# A nanobody against the helical face of an HPt domain

A histidine, flanked by a lysine and a glutamate, marked the polar end of a site that ran across a patch of leucines and methionines to a loop aspartate. The target was an HPt domain-containing protein from unclassified Desulfobacteraceae, possibly just one domain of it.

Target sequence: MDHILDKQALMDMIDHNADLLKELIRLYLANLPKLMAQIKEGVLKKDGSMIEQPAHALKGMSYNISAQKIASAALTLEKTGRSNDLTQIQENYAVLEKEAQDLENVLNALLQSAG

Starting nanobody: QVQLVESGGGLVQAGDSLRLSCAASGRPISNVDIGWFRQALGKEREFVAVIAGVDDDTYYTDSVKGRFTISRDNAKNTVYLQMNSLKPEDTAVYYCARGFFIVIAVTISKSLAIYWGQGTQVTVSS

The predicted pose of the binder on its target:
Amino acid sequence: MDHILDKQALMDMIDHNADLLKELIRLYLANLPKLMAQIKEGVLKKDGSMIEQPAHALKGMSYNISAQKIASAALTLEKTGRSNDLTQIQENYAVLEKEAQDLENVLNALLQSAG
Amino acid sequence: QVQLVESGGGLVQAGDSLRLSCAASGRPISNVDIGWFRQALGKEREFVAVIAGVDDDTYYTDSVKGRFTISRDNAKNTVYLQMNSLKPEDTAVYYCARGFFIVIAVTISKSLAIYWGQGTQVTVSS
């Protein structure tokens, strides 16, 4: 898969420290559902400001672990929230939701193998 | 191997300004978050400001918003904290940190700091 998670870049940034890797993955996985829930609430209420801020945080958190695809999906939601033009919001959210599930699966697998 | 060196601290009067520098060596700072934290005597180290590695977005603790500005100069591999309108409660040792900081509703976790500087003392007299 072409950039769900750039594992090499991530490992290089943490100097191949397995304990730091595990902590970073656990923290990401602990926060991912919280950010997704905040975004979903904004989508349901059709409130761009409720979408923009958690989408921005998800984008930044995802770039930090070199997860480009979910970061790009989050950027799209951030821009949509900022403009408050929600005409494509259901499609944009569906892309983000798929990328979040894919990344979660990859991170869980990586956490298992880091053991 | 990353080394962070803070400078620019000192003794000033309330209302004064200071500019702290965090010079990094070993690796570029362009792809990770850099944060400033501070620790007053007898207290836990607390978040002050962070600049995001990818788009240079900035986040601040409430007590410094409008007074402090964090910035990055990638060519000099340095992050700055401009501190204006200083108050006695800003007195602390200021540390810069390189890490993976998560910004959720302006909450920043210090537990993901990878590297810390040695600290620089800022003392604001009334």

All structures and changes in binding were computed, and none was measured. Numbering ran sequentially along each chain, without an antibody scheme. Each mutant was made from the running best, initially the starting nanobody.

## CDR2 and the hydrophobic side chains of CDR3

V54S replaced a CDR2 valine that rested against target Tyr63. When binding was assessed, the mutant was predicted to bind about as strongly as the running best. Serine kept the contact, suggesting that the ring did not need a hydrophobic partner here. The mutation was set aside.

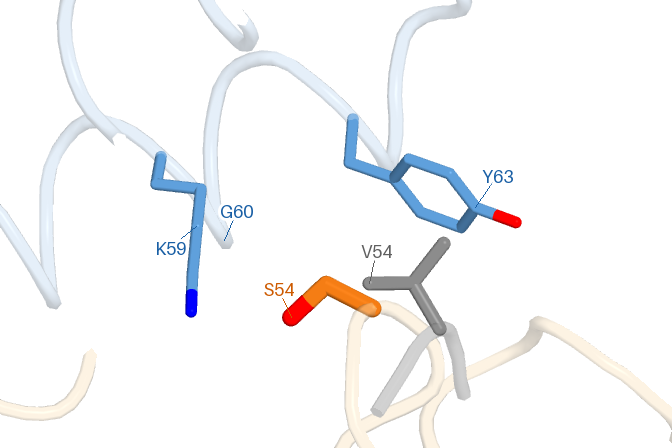
V54S beside target Lys59, Gly60 and Tyr63, with the old side chain gray, the new one orange and target residues blue. Only one of the repeated predictions is pictured each time, with dashes for its possible hydrogen bonds; the text goes by what most predictions agree on, which may be fewer bonds.

D55Q neutralized a CDR2 aspartate salt-bridged to target Lys59, and I102V shortened a CDR3 side chain lying against target Leu27 and Met61. Placed in the running best, the pair left predicted binding about where it was and was not kept. Gln55 only grazed target Lys59 and Tyr63, Val102 only grazed Met61, and the binder shifted. The contacts did not explain why these losses were tolerated.

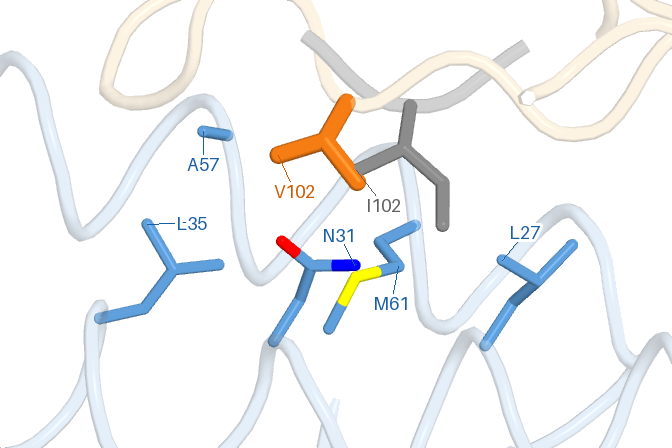
I102V with target Leu27, Asn31, Leu35, Ala57 and Met61.

S111V and I114L changed CDR3, where Ser111 had brushed target Glu23 and Ile114 had leaned on target Leu20. The prediction was logged as likely on par with the running best, which stood. Leu114 still met Leu20, as might be expected of a similar hydrocarbon, while Val111 found no lasting partner. In a shifted pose, binder Arg27 settled against target Asp12 and binder Phe100 left target Ile14.

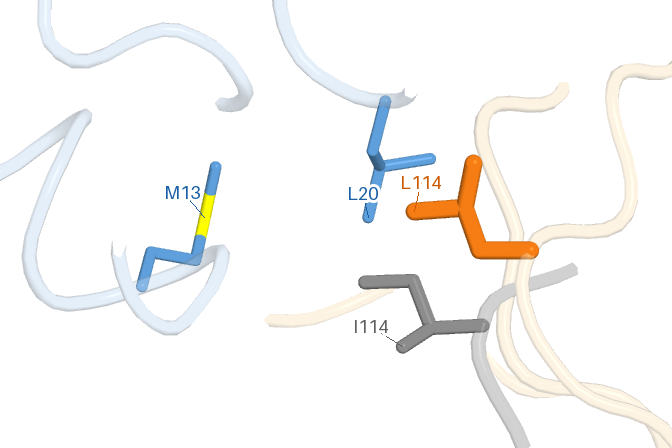
I114L with target Met13 and Leu20.

I114Q put an amide in place of the same isoleucine beside target Leu20. Following this mutation, the modelled complex was about equally stable, so isoleucine stayed. Glutamine kept the Leu20 contact and hydrogen-bonded to the backbone of target Met13. Binder Arg27 lost its bond to the backbone of target Asp12, which may have cancelled the gain.

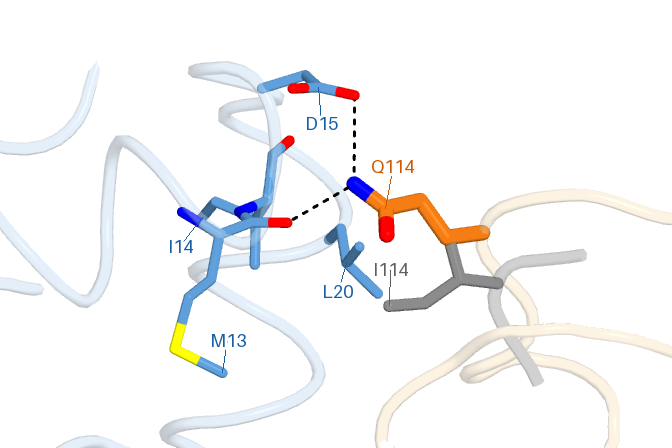
I114Q with target Met13, Ile14, Asp15 and Leu20.

D55E lengthened the acid paired with target Lys59, and S111N replaced the serine skimming target Glu23. The mutant was predicted to bind about as strongly as the running best and was not kept. Glu55 held the salt bridge and hydrogen-bonded to target His56, but lay near the like charge of target Glu78. Asn111 made only glancing contact. Binder Tyr59 and Arg27 lost hydrogen bonds, so gains and losses plausibly balanced.

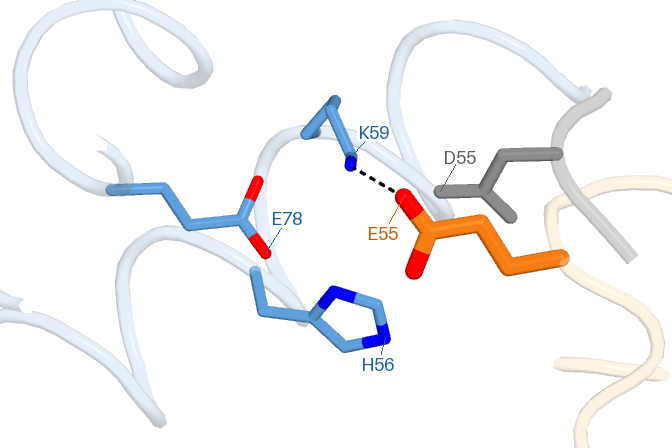
D55E with target His56, Lys59 and Glu78.

## The flanks of CDR3 and the CDR1 edge

V54S and I114Q, at the positions touching target Tyr63 and Leu20, were combined with A105L and K110S, at CDR3 positions without lasting contacts. Together they shifted predicted binding favorably, and all four entered the running best. Ser54 stayed against Tyr63, while Leu105 and Ser110 had no steady partners. Gln114 lay against target Ile14 and hydrogen-bonded to target Asp15 and the Met13 backbone. These bonds may have helped, but V54S and I114Q had each been neutral alone, so no single mutation could be credited.

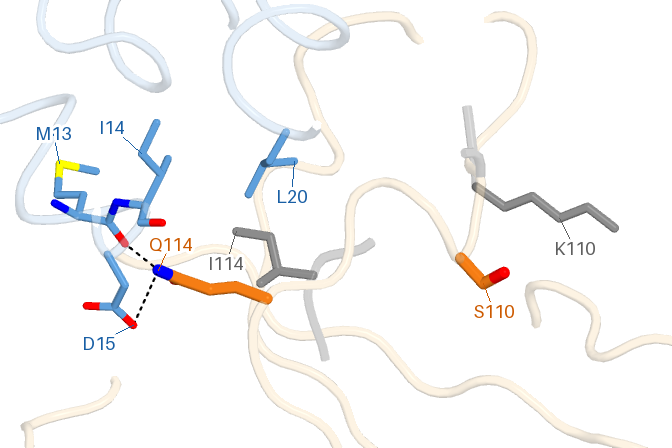
I114Q and K110S with target Met13, Ile14, Asp15 and Leu20.

N31L changed a CDR1 residue whose backbone hydrogen-bonded to target Tyr63. With it came F101N, V103M and L112D in CDR3, where Phe101 had brushed target Asn64, Val103 had met target Leu27, and Leu112 had covered target Glu23 and Leu27. The mutant was logged as likely far looser than the running best in the model, and was dropped. No reliable pose emerged. An aspartate facing an acid and a leucine was one plausible cause.

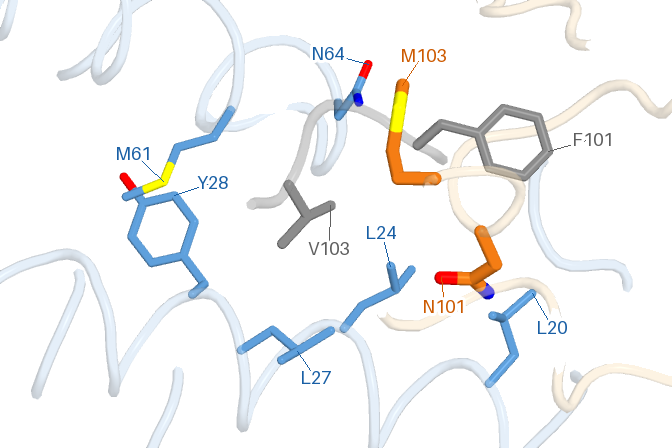
V103M and F101N laid onto the earlier design's pose, with target Leu20, Leu24, Leu27, Tyr28, Met61 and Asn64.

R27I and D33G removed charges from CDR1, where Arg27 now only grazed target Met13 and Asp15, and Asp33 hydrogen-bonded to target Asn64. Following these mutations, the modelled complex was less stable, and neither was kept. Neither new residue engaged the target, and other losses included the bond from binder Tyr115 to target Asp15. Losing the Asn64 bond probably contributed, though it was not tested alone.

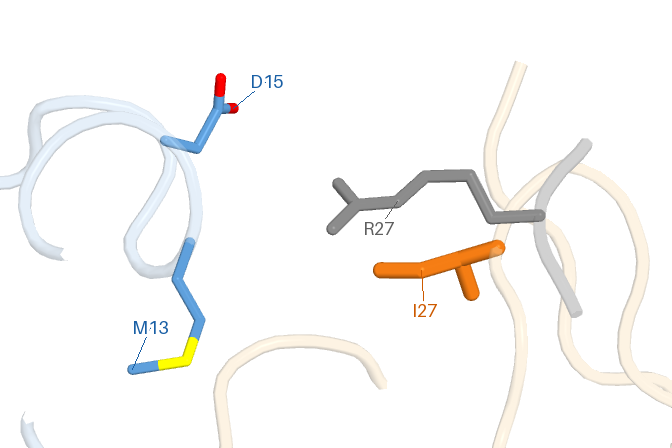
R27I with target Met13 and Asp15.

A113I enlarged a CDR3 alanine that had no regular contact with the target. Placed in the running best, it shifted predicted binding favorably by a large margin and was carried forward. Ile113 had no steady contact either. However, neighboring Leu112 gained target Leu20 as binder Phe100 gave it up, and binder Asn31 settled against target Tyr63. The branched side chain may have acted indirectly by bracing the loop.

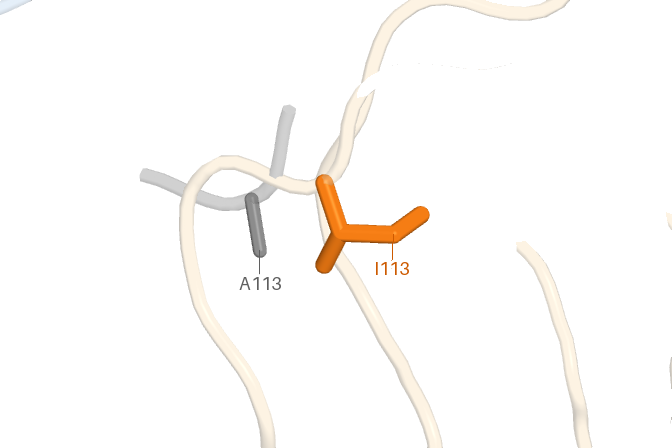
A113I, with no target residue close enough to be drawn.

## Contacts around target His56, Tyr63 and Asp15

G53S in CDR2 came with F101V, L105F and Y115F in CDR3. Gly53 and Phe101 had skimmed target Tyr63 and Asn64 respectively, Leu105 now rested on target Gln53, and Tyr115 hydrogen-bonded to target Asp15. The computed entry read likely far looser than the running best, and the set was discarded. The mutant could not be placed with confidence. Phenylalanine lacked the hydroxyl for the Asp15 bond, but any of the mutations could have contributed.

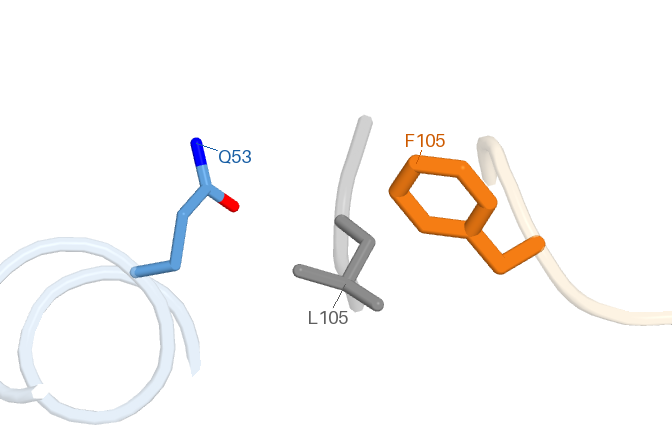
L105F laid onto the earlier design's pose, with target Gln53.

Y59T removed a CDR2 tyrosine hydrogen-bonded to target His56, and V106N replaced a CDR3 valine with no lasting partner. Following these mutations, the modelled complex was more stable, and both joined the running best. Neither new residue held a target contact, so the contacts left the gain unexplained. The tyrosine's bond appeared dispensable in this setting.

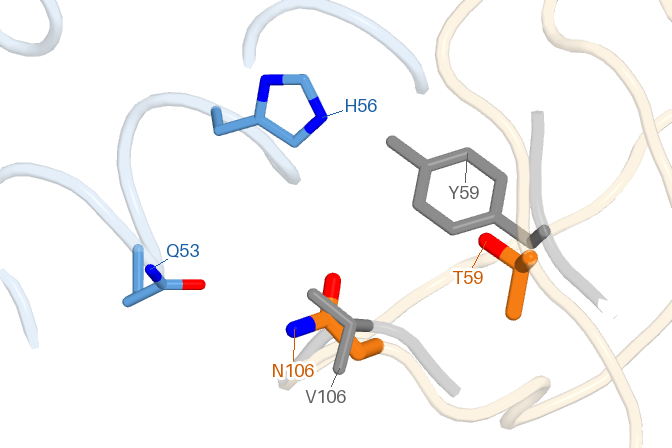
Y59T and V106N with target Gln53 and His56.

D33E and Y115I altered the hydrogen-bond partners of target Asn64 and Asp15. Alongside them, V103A changed a residue brushing target Ala57, and S110D one brushing target Leu27 and Asn31. The mutant was predicted to bind far less strongly than the running best and was dropped. Glu33 only grazed Asn64, and the other new residues lost touch. The binder shifted, bringing its Phe101 onto target Leu24, Leu27 and Met61, while its Asn31 left target Tyr63 and its Ile102 left Leu27. The new packing apparently could not repay the losses.

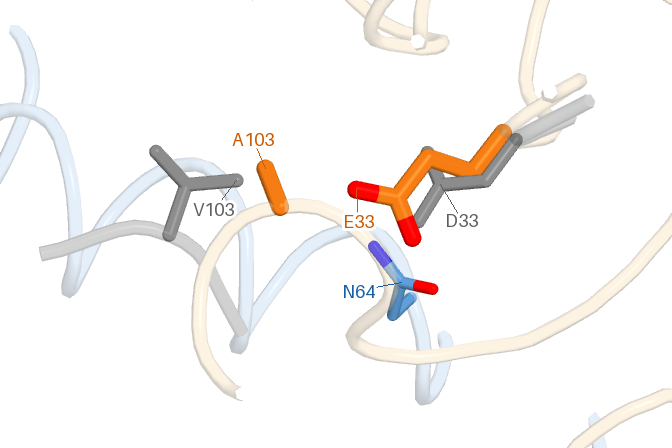
D33E and V103A with target Asn64.

D55E, now alone, again lengthened the acid bridged to target Lys59. In this running best it shifted predicted binding unfavorably, so aspartate stayed. Glu55 kept the bridge and again lay near target Glu78, but without its earlier bond to target His56. Binder Asn31 also lost its hydrogen bond and packing with target Tyr63. These differences may explain why a mutation tolerated earlier with S111N was costly here.

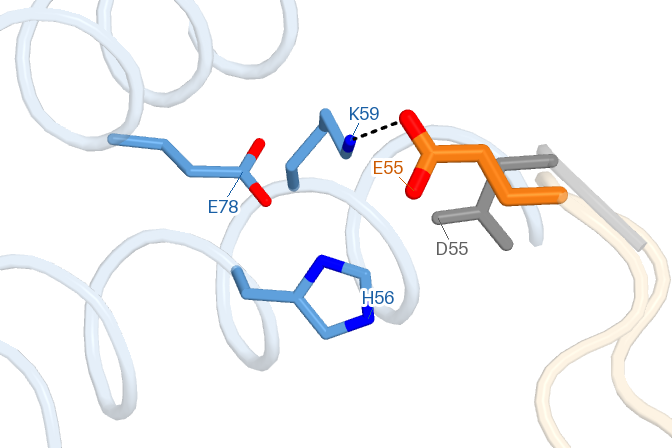
D55E with target His56, Lys59 and Glu78.

G53E added an acidic side chain to the CDR2 glycine at the edge of target Tyr63. The prediction was logged as likely looser than the running best, and glycine stayed. Glu53 still only skimmed the ring, while binder Asn31 again lost its hold on it. A side chain here may have crowded the neighboring loop or restricted the backbone.

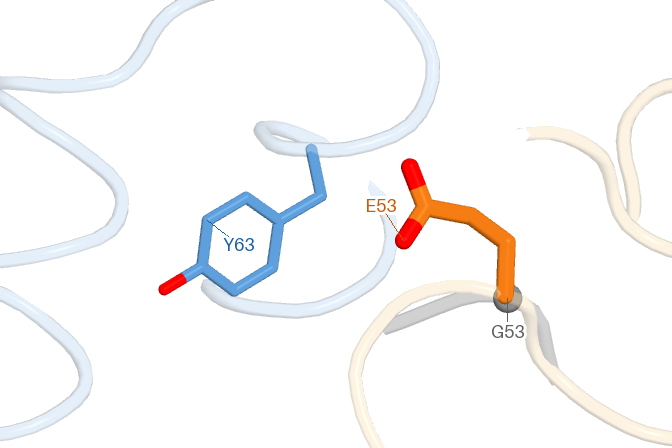
G53E with target Tyr63.

## The tip and base of CDR3

I104D and L105G removed hydrophobic side chains that lay against target Leu35 and Gln53 respectively. Following these mutations, the modelled complex was more stable, and both were carried forward. Asp104 and Gly105 merely brushed Gln53, so the contacts did not account for the gain. A more polar, flexible tip may have let the loop settle more easily.

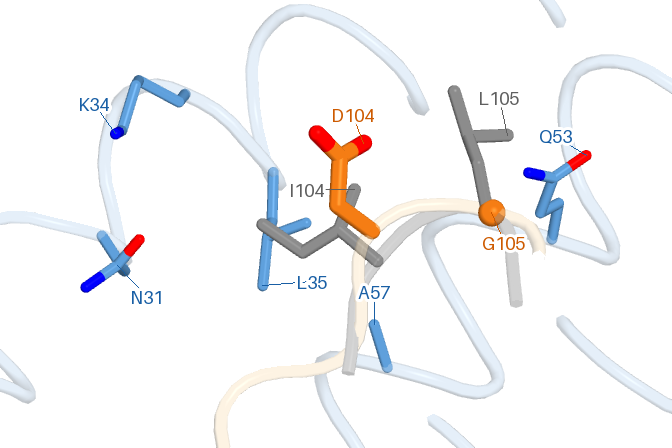
I104D and L105G with target Asn31, Lys34, Leu35, Gln53 and Ala57.

R98G removed an arginine at the base of CDR3 that leaned on target Met13. The mutant was predicted to bind far less strongly than the running best and was rejected. Gly98 made no lasting contact. Since no other contact changed, the size of the loss suggested that arginine might also have supported the loop's shape.

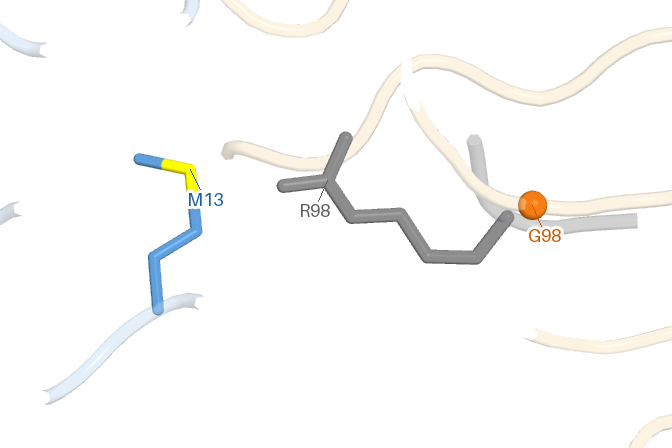
R98G with target Met13.

## The whole interface

The overall best carried V54S, Y59T, I104D, A105G (by way of leucine), V106N, K110S, A113I and I114Q. It was predicted to bind far better than the starting nanobody, with a confidently modelled interface.

Final sequence: QVQLVESGGGLVQAGDSLRLSCAASGRPISNVDIGWFRQALGKEREFVAVIAGSDDDTTYTDSVKGRFTISRDNAKNTVYLQMNSLKPEDTAVYYCARGFFIVDGNTISSSLIQYWGQGTQVTVSS

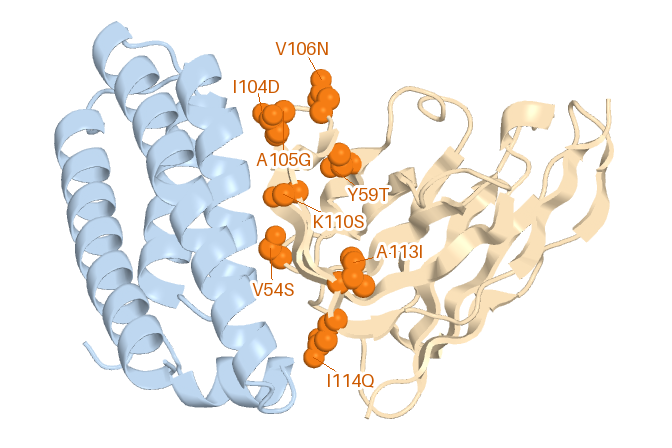
The final complex, with the target pale blue, the binder pale orange and side chains that differ from the start as orange spheres.

The predictions favored a hydrophobic center with a polar rim. Binder Phe100 covered target Met13, Ile14, Leu24 and Asn64, binder Ile102 met target Leu27, Asn31 and Met61, and binder Leu112 lay along target Leu20, Glu23 and Leu24. Around them, the binder's Asp33 bonded to target Asn64, its Tyr115 and Arg27 to Asp15, its Asp57 to His56, and its Gln114 to the Met13 backbone. Binder Asp55 paired with target Lys59, although an early mutant tolerated losing that bridge.

Single mutations gave the clearest evidence, favoring isoleucine over alanine at binder position 113, arginine over glycine at 98, and glycine over glutamate at 53. Positions 54 and 114 accepted polar or hydrophobic side chains, and the CDR3 tip did well with polar residues and glycine.

The predictions argued against a longer acid at 55 near target Glu78, at least in the later design, and against changes that pulled binder Asn31 off target Tyr63. Mutants that replaced binder Asp33, Phe101, Val103, Leu112 or Tyr115 also fared worse, though those positions were only ever changed in combination.